The target is a coil-containing protein from an unclassified Caudoviricetes virus.

Target sequence: MSKVIYADCYDPDNRYVIYEDTPHEVVRNTYKWVNYKDKSGKLLPSPVQVLLKDLDKSHLETLCYFTLKGFPESVNKFMVDEWNYRIDMEI

Starting nanobody, numbered sequentially along the chain: DVQLVESGGGLVQPGGSLRLSCAASGDTSSINAMGWYRQAPGKQRELVATIISYGSTIYADSVKGRFTISRDNAKNTVYLQMNSLRPEDTAVYYCNAKVVRSEWDLTDYWGQGTLVTVSS

Here is the predicted structure of the unmutated complex.
Amino acid sequence: MSKVIYADCYDPDNRYVIYEDTPHEVVRNTYKWVNYKDKSGKLLPSPVQVLLKDLDKSHLETLCYFTLKGFPESVNKFMVDEWNYRIDMEI
Amino acid sequence: DVQLVESGGGLVQPGGSLRLSCAASGDTSSINAMGWYRQAPGKQRELVATIISYGSTIYADSVKGRFTISRDNAKNTVYLQMNSLRPEDTAVYYCNAKVVRSEWDLTDYWGQGTLVTVSS
């Protein structure tokens, strides 16, 4: 049986899970990063969800390092896999 | 802030070896990754090797099997062991440290570089 490596806890109306064997093409269209602050560090009036595939390049690069500490290992894996996916697909 | 001091560059014959060292000082507990980049004349600076805070390593394809990056956490020092050197490895080698202060704030720190020349 596939092992669950991430379960969404943010949106009670749209929960999802990601399995160890979920292809990255599916992961990038499923996982959502939650922004609590804007680029300047100012707290947003309400958090904004951003789909993994929609993270801008510089933000994604920073998240590859940012999520090394204080996050589930799966979250860091998603960031690194998306970075490598974009390199491989030349996007 | 983070300061980086490289050493170990020099002139070496093809097939030879060198070991580069980079000592980090200052706010070293903030460092998320350390690594080596190189820049040959007329070329863009390129990644050579990186080691992240959990010990994972990344190498450029051109150096795999020949170069090894390692870290001495007690000394906040990274090393690049370069074996089987080739003329195309000739470049200025720069130590790099990456500090992430927020999901939006990645800062690179650079050393001044150390010249490696591989020549008969």

All structures and outcomes here are computed predictions, and none has been verified by measurement.

## Design 1: S56Y

Ser56, in the binder's CDR2 loop, had no steady contact with the target. Engineered into the starting design, our first baseline, S56Y was predicted to preserve binding. The tyrosine reached the target's Lys77 and Val80, but the added contact apparently brought little net benefit, and serine stayed.

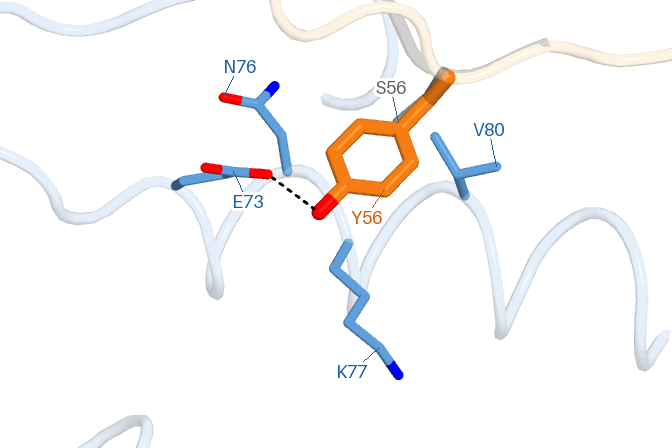
S56Y near target Lys77 and Val80, with the old binder laid onto the new pose, the old side chain gray, the new one orange and target residues blue. Only one of the repeated predictions is pictured each time, with dashes for its possible hydrogen bonds; the text goes by what most predictions agree on, which may be fewer bonds.

## Design 2: V100F

Val100, in CDR3, rested against the target's Tyr65 and Phe66. With V100F, the model suggested, engagement would be severely impaired. No reliable pose emerged, so the new contacts are unknown. A compact valine may fit beside those aromatic rings where a phenylalanine cannot, and it was kept.

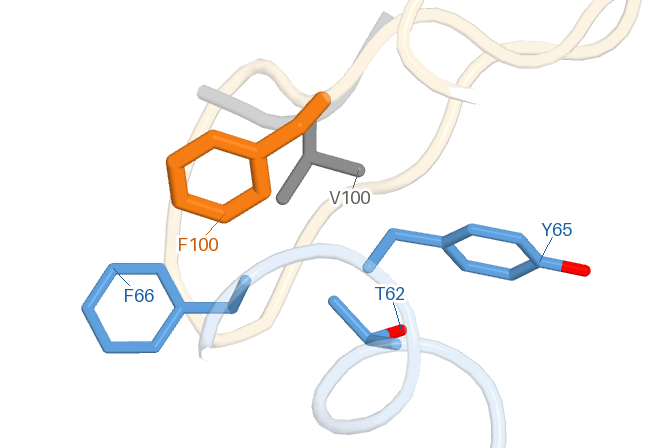
V100F with target Thr62, Tyr65 and Phe66.

## Design 3: A33K

The binder's Ala33, in CDR1, also touched target Tyr65. With A33K, the binder was expected to grip about as well as the baseline. Lysine kept that contact, perhaps laying its hydrocarbon stem against the ring, but found no new partner. The substitution was not adopted.

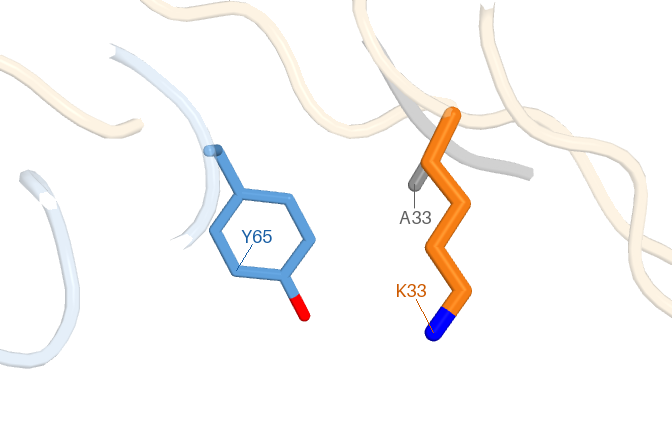
A33K beside target Tyr65.

## Design 4: E103F

Glu103, in CDR3, hydrogen-bonded to the target's Trp33 and His59 and lay against Trp33 and Phe66. E103F was a predicted loss for binding, and the model could not place the binder with confidence. Phenylalanine might seem a natural neighbor for aromatic residues, but it cannot replace a carboxylate's hydrogen bonds. That probably explains the loss, and glutamate remained.

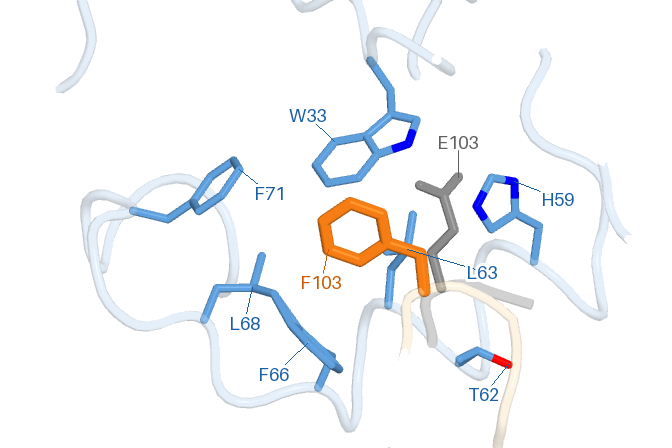
E103F with target residues including Trp33, His59 and Phe66.

## Design 5: K98H

Lys98, in CDR3, was another binder residue leaning on target Tyr65. Introducing K98H loosened predicted binding sharply and left the pose uncertain. Histidine is shorter, stiffer and mostly uncharged, so it may lack the reach or charge that suits lysine to an aromatic neighbor. The baseline was unchanged.

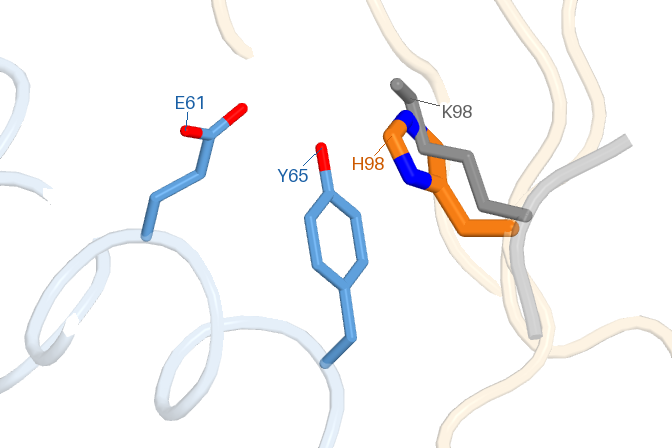
K98H with target Glu61 and Tyr65.

## Design 6: I52W

Ile52, in CDR2, sat against the target's Tyr65 and Leu68. The model indicated that engagement would be preserved if the binder took on I52W. Tryptophan touched the same residues, while elsewhere the binder's Trp104 lost its hydrogen bond to the backbone of target Asp38. The site seemed to accept a larger hydrophobic group without rewarding it, so isoleucine stayed.

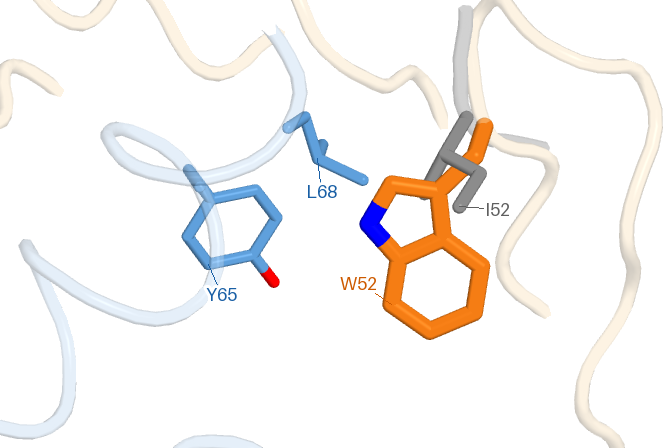
I52W beside target Tyr65 and Leu68.

## Design 7: K98L

This design returned to the binder's Lys98 and its contact with target Tyr65. With K98L, the computed grip was far worse, and again there was no dependable pose. Since neither histidine nor leucine could stand in, merely offering the ring a surface seems insufficient. Lysine's length, its positive charge or both probably mattered, and it was retained.

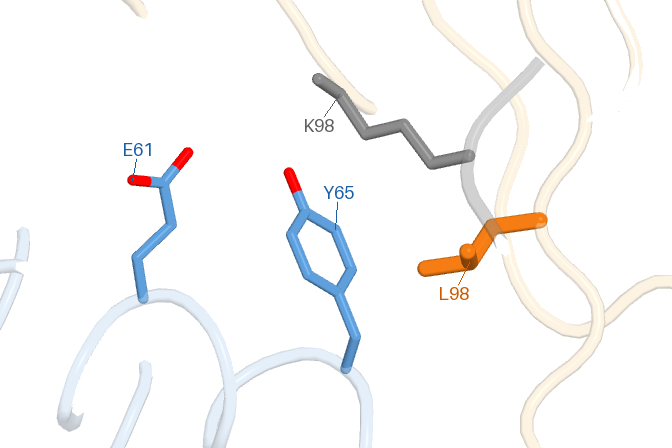
K98L with target Glu61 and Tyr65.

## Design 8: S102A

Ser102, in CDR3, only grazed the target's Thr62 and Phe66. S102A was binding-neutral in the prediction. Alanine still brushed Phe66, and the neighboring binder residue Glu103 picked up a contact with target Leu63. The serine hydroxyl apparently contributed little, but removing it offered no reason to change the baseline.

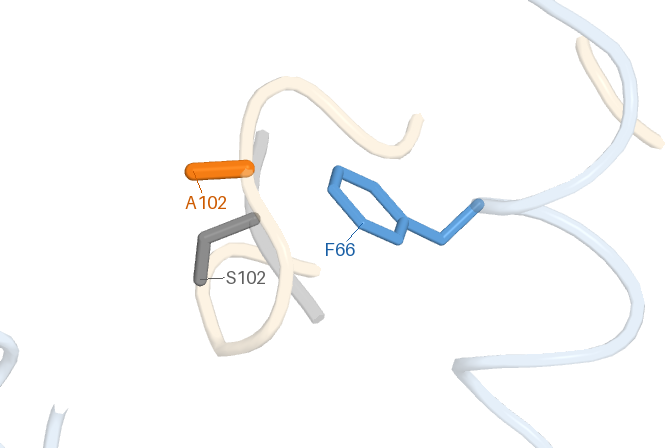
S102A near target Phe66.

## Design 9: Y54K

Tyr54, in CDR2, lay against target Leu68. Built into the baseline, Y54K tightened predicted binding. Lysine kept the Leu68 contact, and the binder's Glu103 gained one with target Leu63. These contacts do not explain the improvement, especially as the same Leu63 contact had appeared with the neutral S102A. Y54K was carried forward into the new baseline.

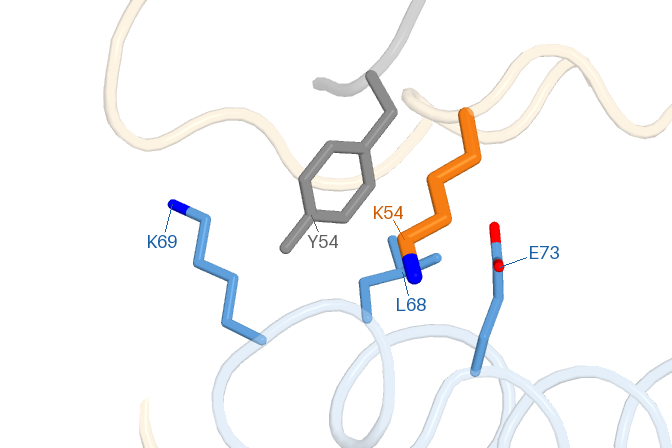
Y54K with target Leu68, Lys69 and Glu73.

## Design 10: W104E

In this baseline, Trp104 of CDR3 hydrogen-bonded to the backbone of the target's Lys37 and Asp38 and pressed against Asp38, Lys39 and His59. With W104E, engagement was predicted to be impaired. Glutamate touched only target Gly41. It has neither tryptophan's broad surface nor its ring hydrogen-bond donor, which probably left this loop of the target poorly held. Tryptophan stayed.

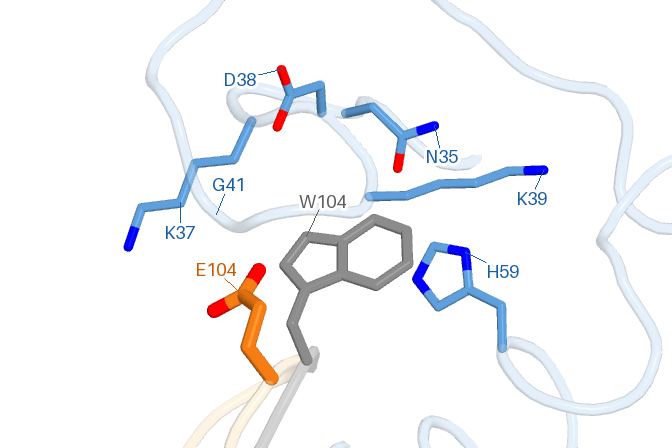
W104E with target residues including Lys37, Asp38, Lys39, Gly41 and His59.

## Design 11: L106Y

Leu106, in CDR3, contacted Thr62 and Tyr65 on a target helix. With L106Y, the binder was predicted to grip far better. Tyrosine kept the same partners, but contacts changed elsewhere. The binder's Ser56 met target Val80, the backbone of its Thr57 hydrogen-bonded to target Asn84, and its Trp104 reached target Asn35, while its Glu103 let go of Leu63.

The broader ring may have seated better on the helix, settling the nanobody so that CDR2 could engage more fully. L106Y joined Y54K in the baseline.

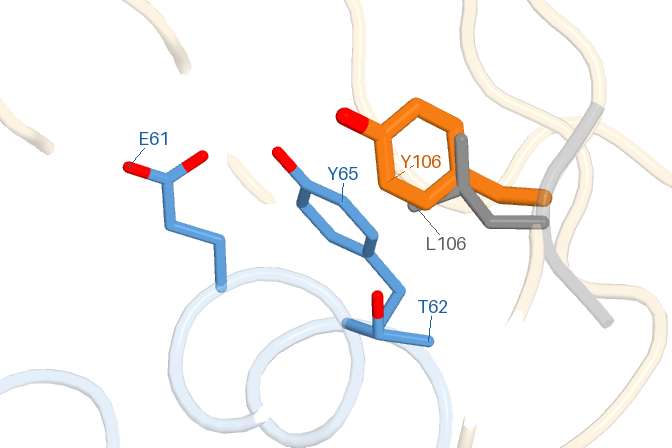
L106Y with target Glu61, Thr62 and Tyr65.

## Design 12: I52N

The binder's Ile52 now rested on target Leu68. I52N was a large loss for predicted binding, even though asparagine formed hydrogen bonds to the target's Asn76 and the backbone of Cys64. The binder's Thr57 lost its bond to Asn84, and its Trp104 left Asn35. Its Asp61 also moved away from the like-charged target Glu90, evidently too little to compensate.

With tryptophan tolerated earlier, this position appears to need a hydrophobic side chain more than new hydrogen bonds. Isoleucine was kept.

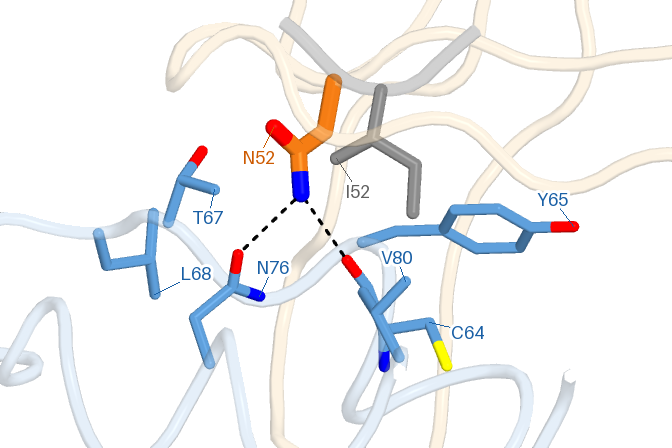
I52N with target residues including Cys64, Leu68 and Asn76.

## Design 13: N32I

Asn32, in CDR1, touched target Tyr65. Placed in the baseline, N32I greatly weakened modelled binding. Yet isoleucine contacted Leu68 and Lys69 as well as Tyr65, and the binder's Tyr106 gained packing and a hydrogen bond with target Glu61, although Trp104 lost Asn35. The contacts do not account for so large a drop. Asparagine's polar amide may suit this spot or support the loop's shape, and it stayed.

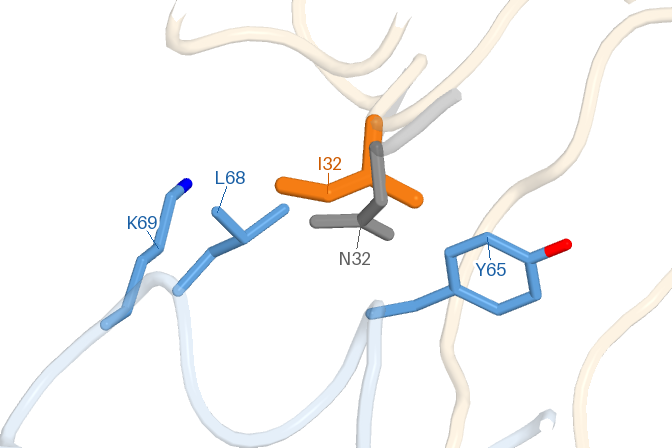
N32I with target Tyr65, Leu68 and Lys69.

## Design 14: K54Y

The binder's Lys54 lay against target Leu68, and K54Y restored the starting residue. Engagement was expected to remain about the same. Tyrosine touched Leu68, as did the binder's Ser53. Lysine's earlier advantage was no longer apparent with Tyr106 present, suggesting that it depended on the rest of the interface. The baseline kept Lys54.

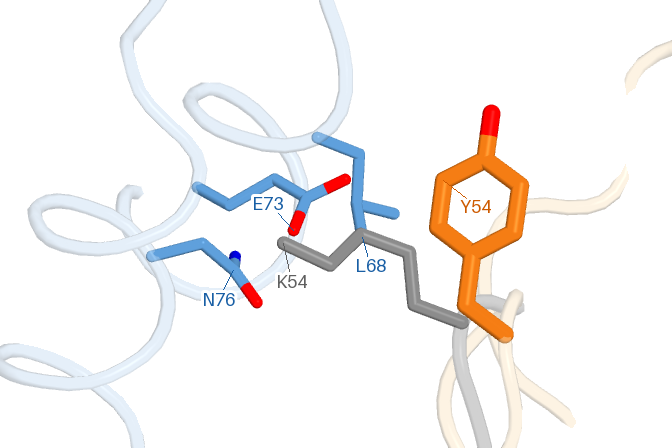
K54Y with target Leu68, Glu73 and Asn76.

## Design 15: S102N

The binder's Ser102 still made only glancing contact with the target's Thr62 and Phe66. With S102N, the predicted grip was about the same. Asparagine skimmed the same residues, while the binder's Lys54 lost its contact with Leu68. Together with the alanine result, this suggested a peripheral position with little to offer, and serine remained.

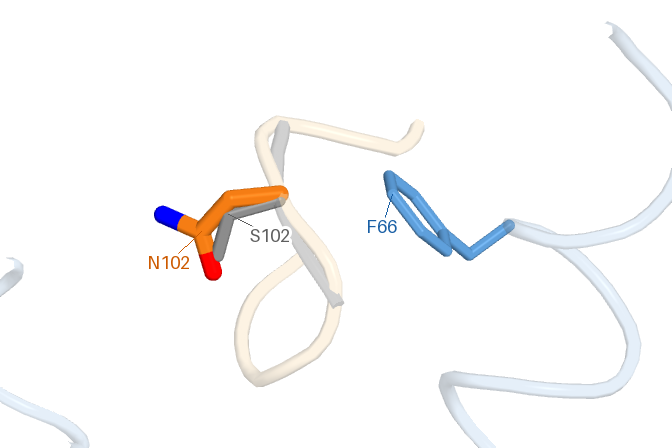
S102N near target Phe66.

## Design 16: K54F

This design again replaced the binder's Lys54, whose partner in the baseline was target Leu68. K54F was a predicted gain for binding. Phenylalanine settled against different target residues: Thr67, Glu73 and Asn76. The binder's Asn32 and Ser53 both gained hydrogen bonds to Thr67 and its Ile58 reached Val80, while its Ile52 lost Leu68 and its Trp104 lost Asn35.

Tyrosine had not done this, so aromatic character alone is an unlikely explanation. Without the hydroxyl, the ring may have fitted a spot that tyrosine could not, drawing its neighbors toward Thr67. K54F was carried forward.

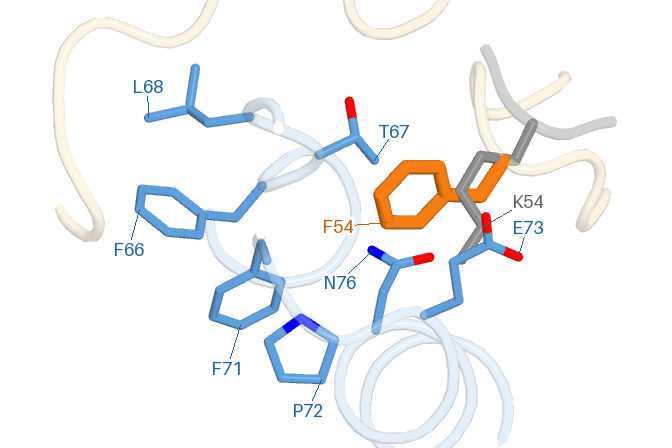
K54F with target residues including Thr67, Leu68, Glu73 and Asn76.

## What the predictions favor

The best design differed from the start by Y54F+L106Y. It was predicted to bind far better, with a confidently modelled interface.

Final sequence: DVQLVESGGGLVQPGGSLRLSCAASGDTSSINAMGWYRQAPGKQRELVATIISFGSTIYADSVKGRFTISRDNAKNTVYLQMNSLRPEDTAVYYCNAKVVRSEWDYTDYWGQGTLVTVSS

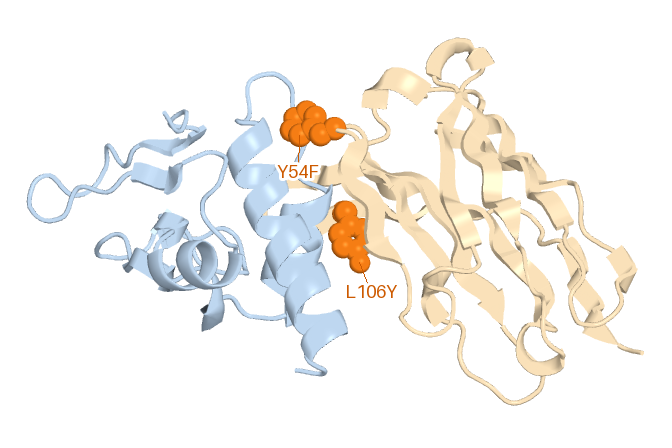
The whole final complex, with the target pale blue, the binder pale orange and the side chains that differ from the start as orange spheres.

The modelled interface centered on target Tyr65, surrounded by the binder's Ala33, Ile52, Lys98, Val100 and Tyr106. Here the predictions favor a hydrophobic side chain at 52, a long, positive lysine at 98 and a compact valine at 100. Tyrosine at 106 gave the largest predicted gain, and in the best design it also hydrogen-bonded to target Glu61.

On one side of this center, the model favors glutamate at binder position 103, hydrogen-bonding to the target's Trp33 and His59, and a broad tryptophan at 104 against Asp38, Lys39 and His59. On the other, it favors phenylalanine at 54, with the polar Asn32 and Ser53 bonding to target Thr67. The binder's residues 56 to 58 extended the interface over the target's Val80, Trp83 and Asn84. Its framework Lys64 formed a salt bridge with target Asp88, though its Asp61 sat close to that same negative charge, and neither position was tested.

The substitutions tried at binder positions 33, 56 and 102 made little predicted difference. The predictions argue against a bulky ring at 100, histidine or leucine at 98, polar asparagine at 52, hydrophobic residues in place of Asn32 or Glu103, and an acid in place of Trp104. Extra contacts alone were a poor guide: what this target appears to want is a well-fitted cluster around Tyr65, with its polar partners on either side still satisfied.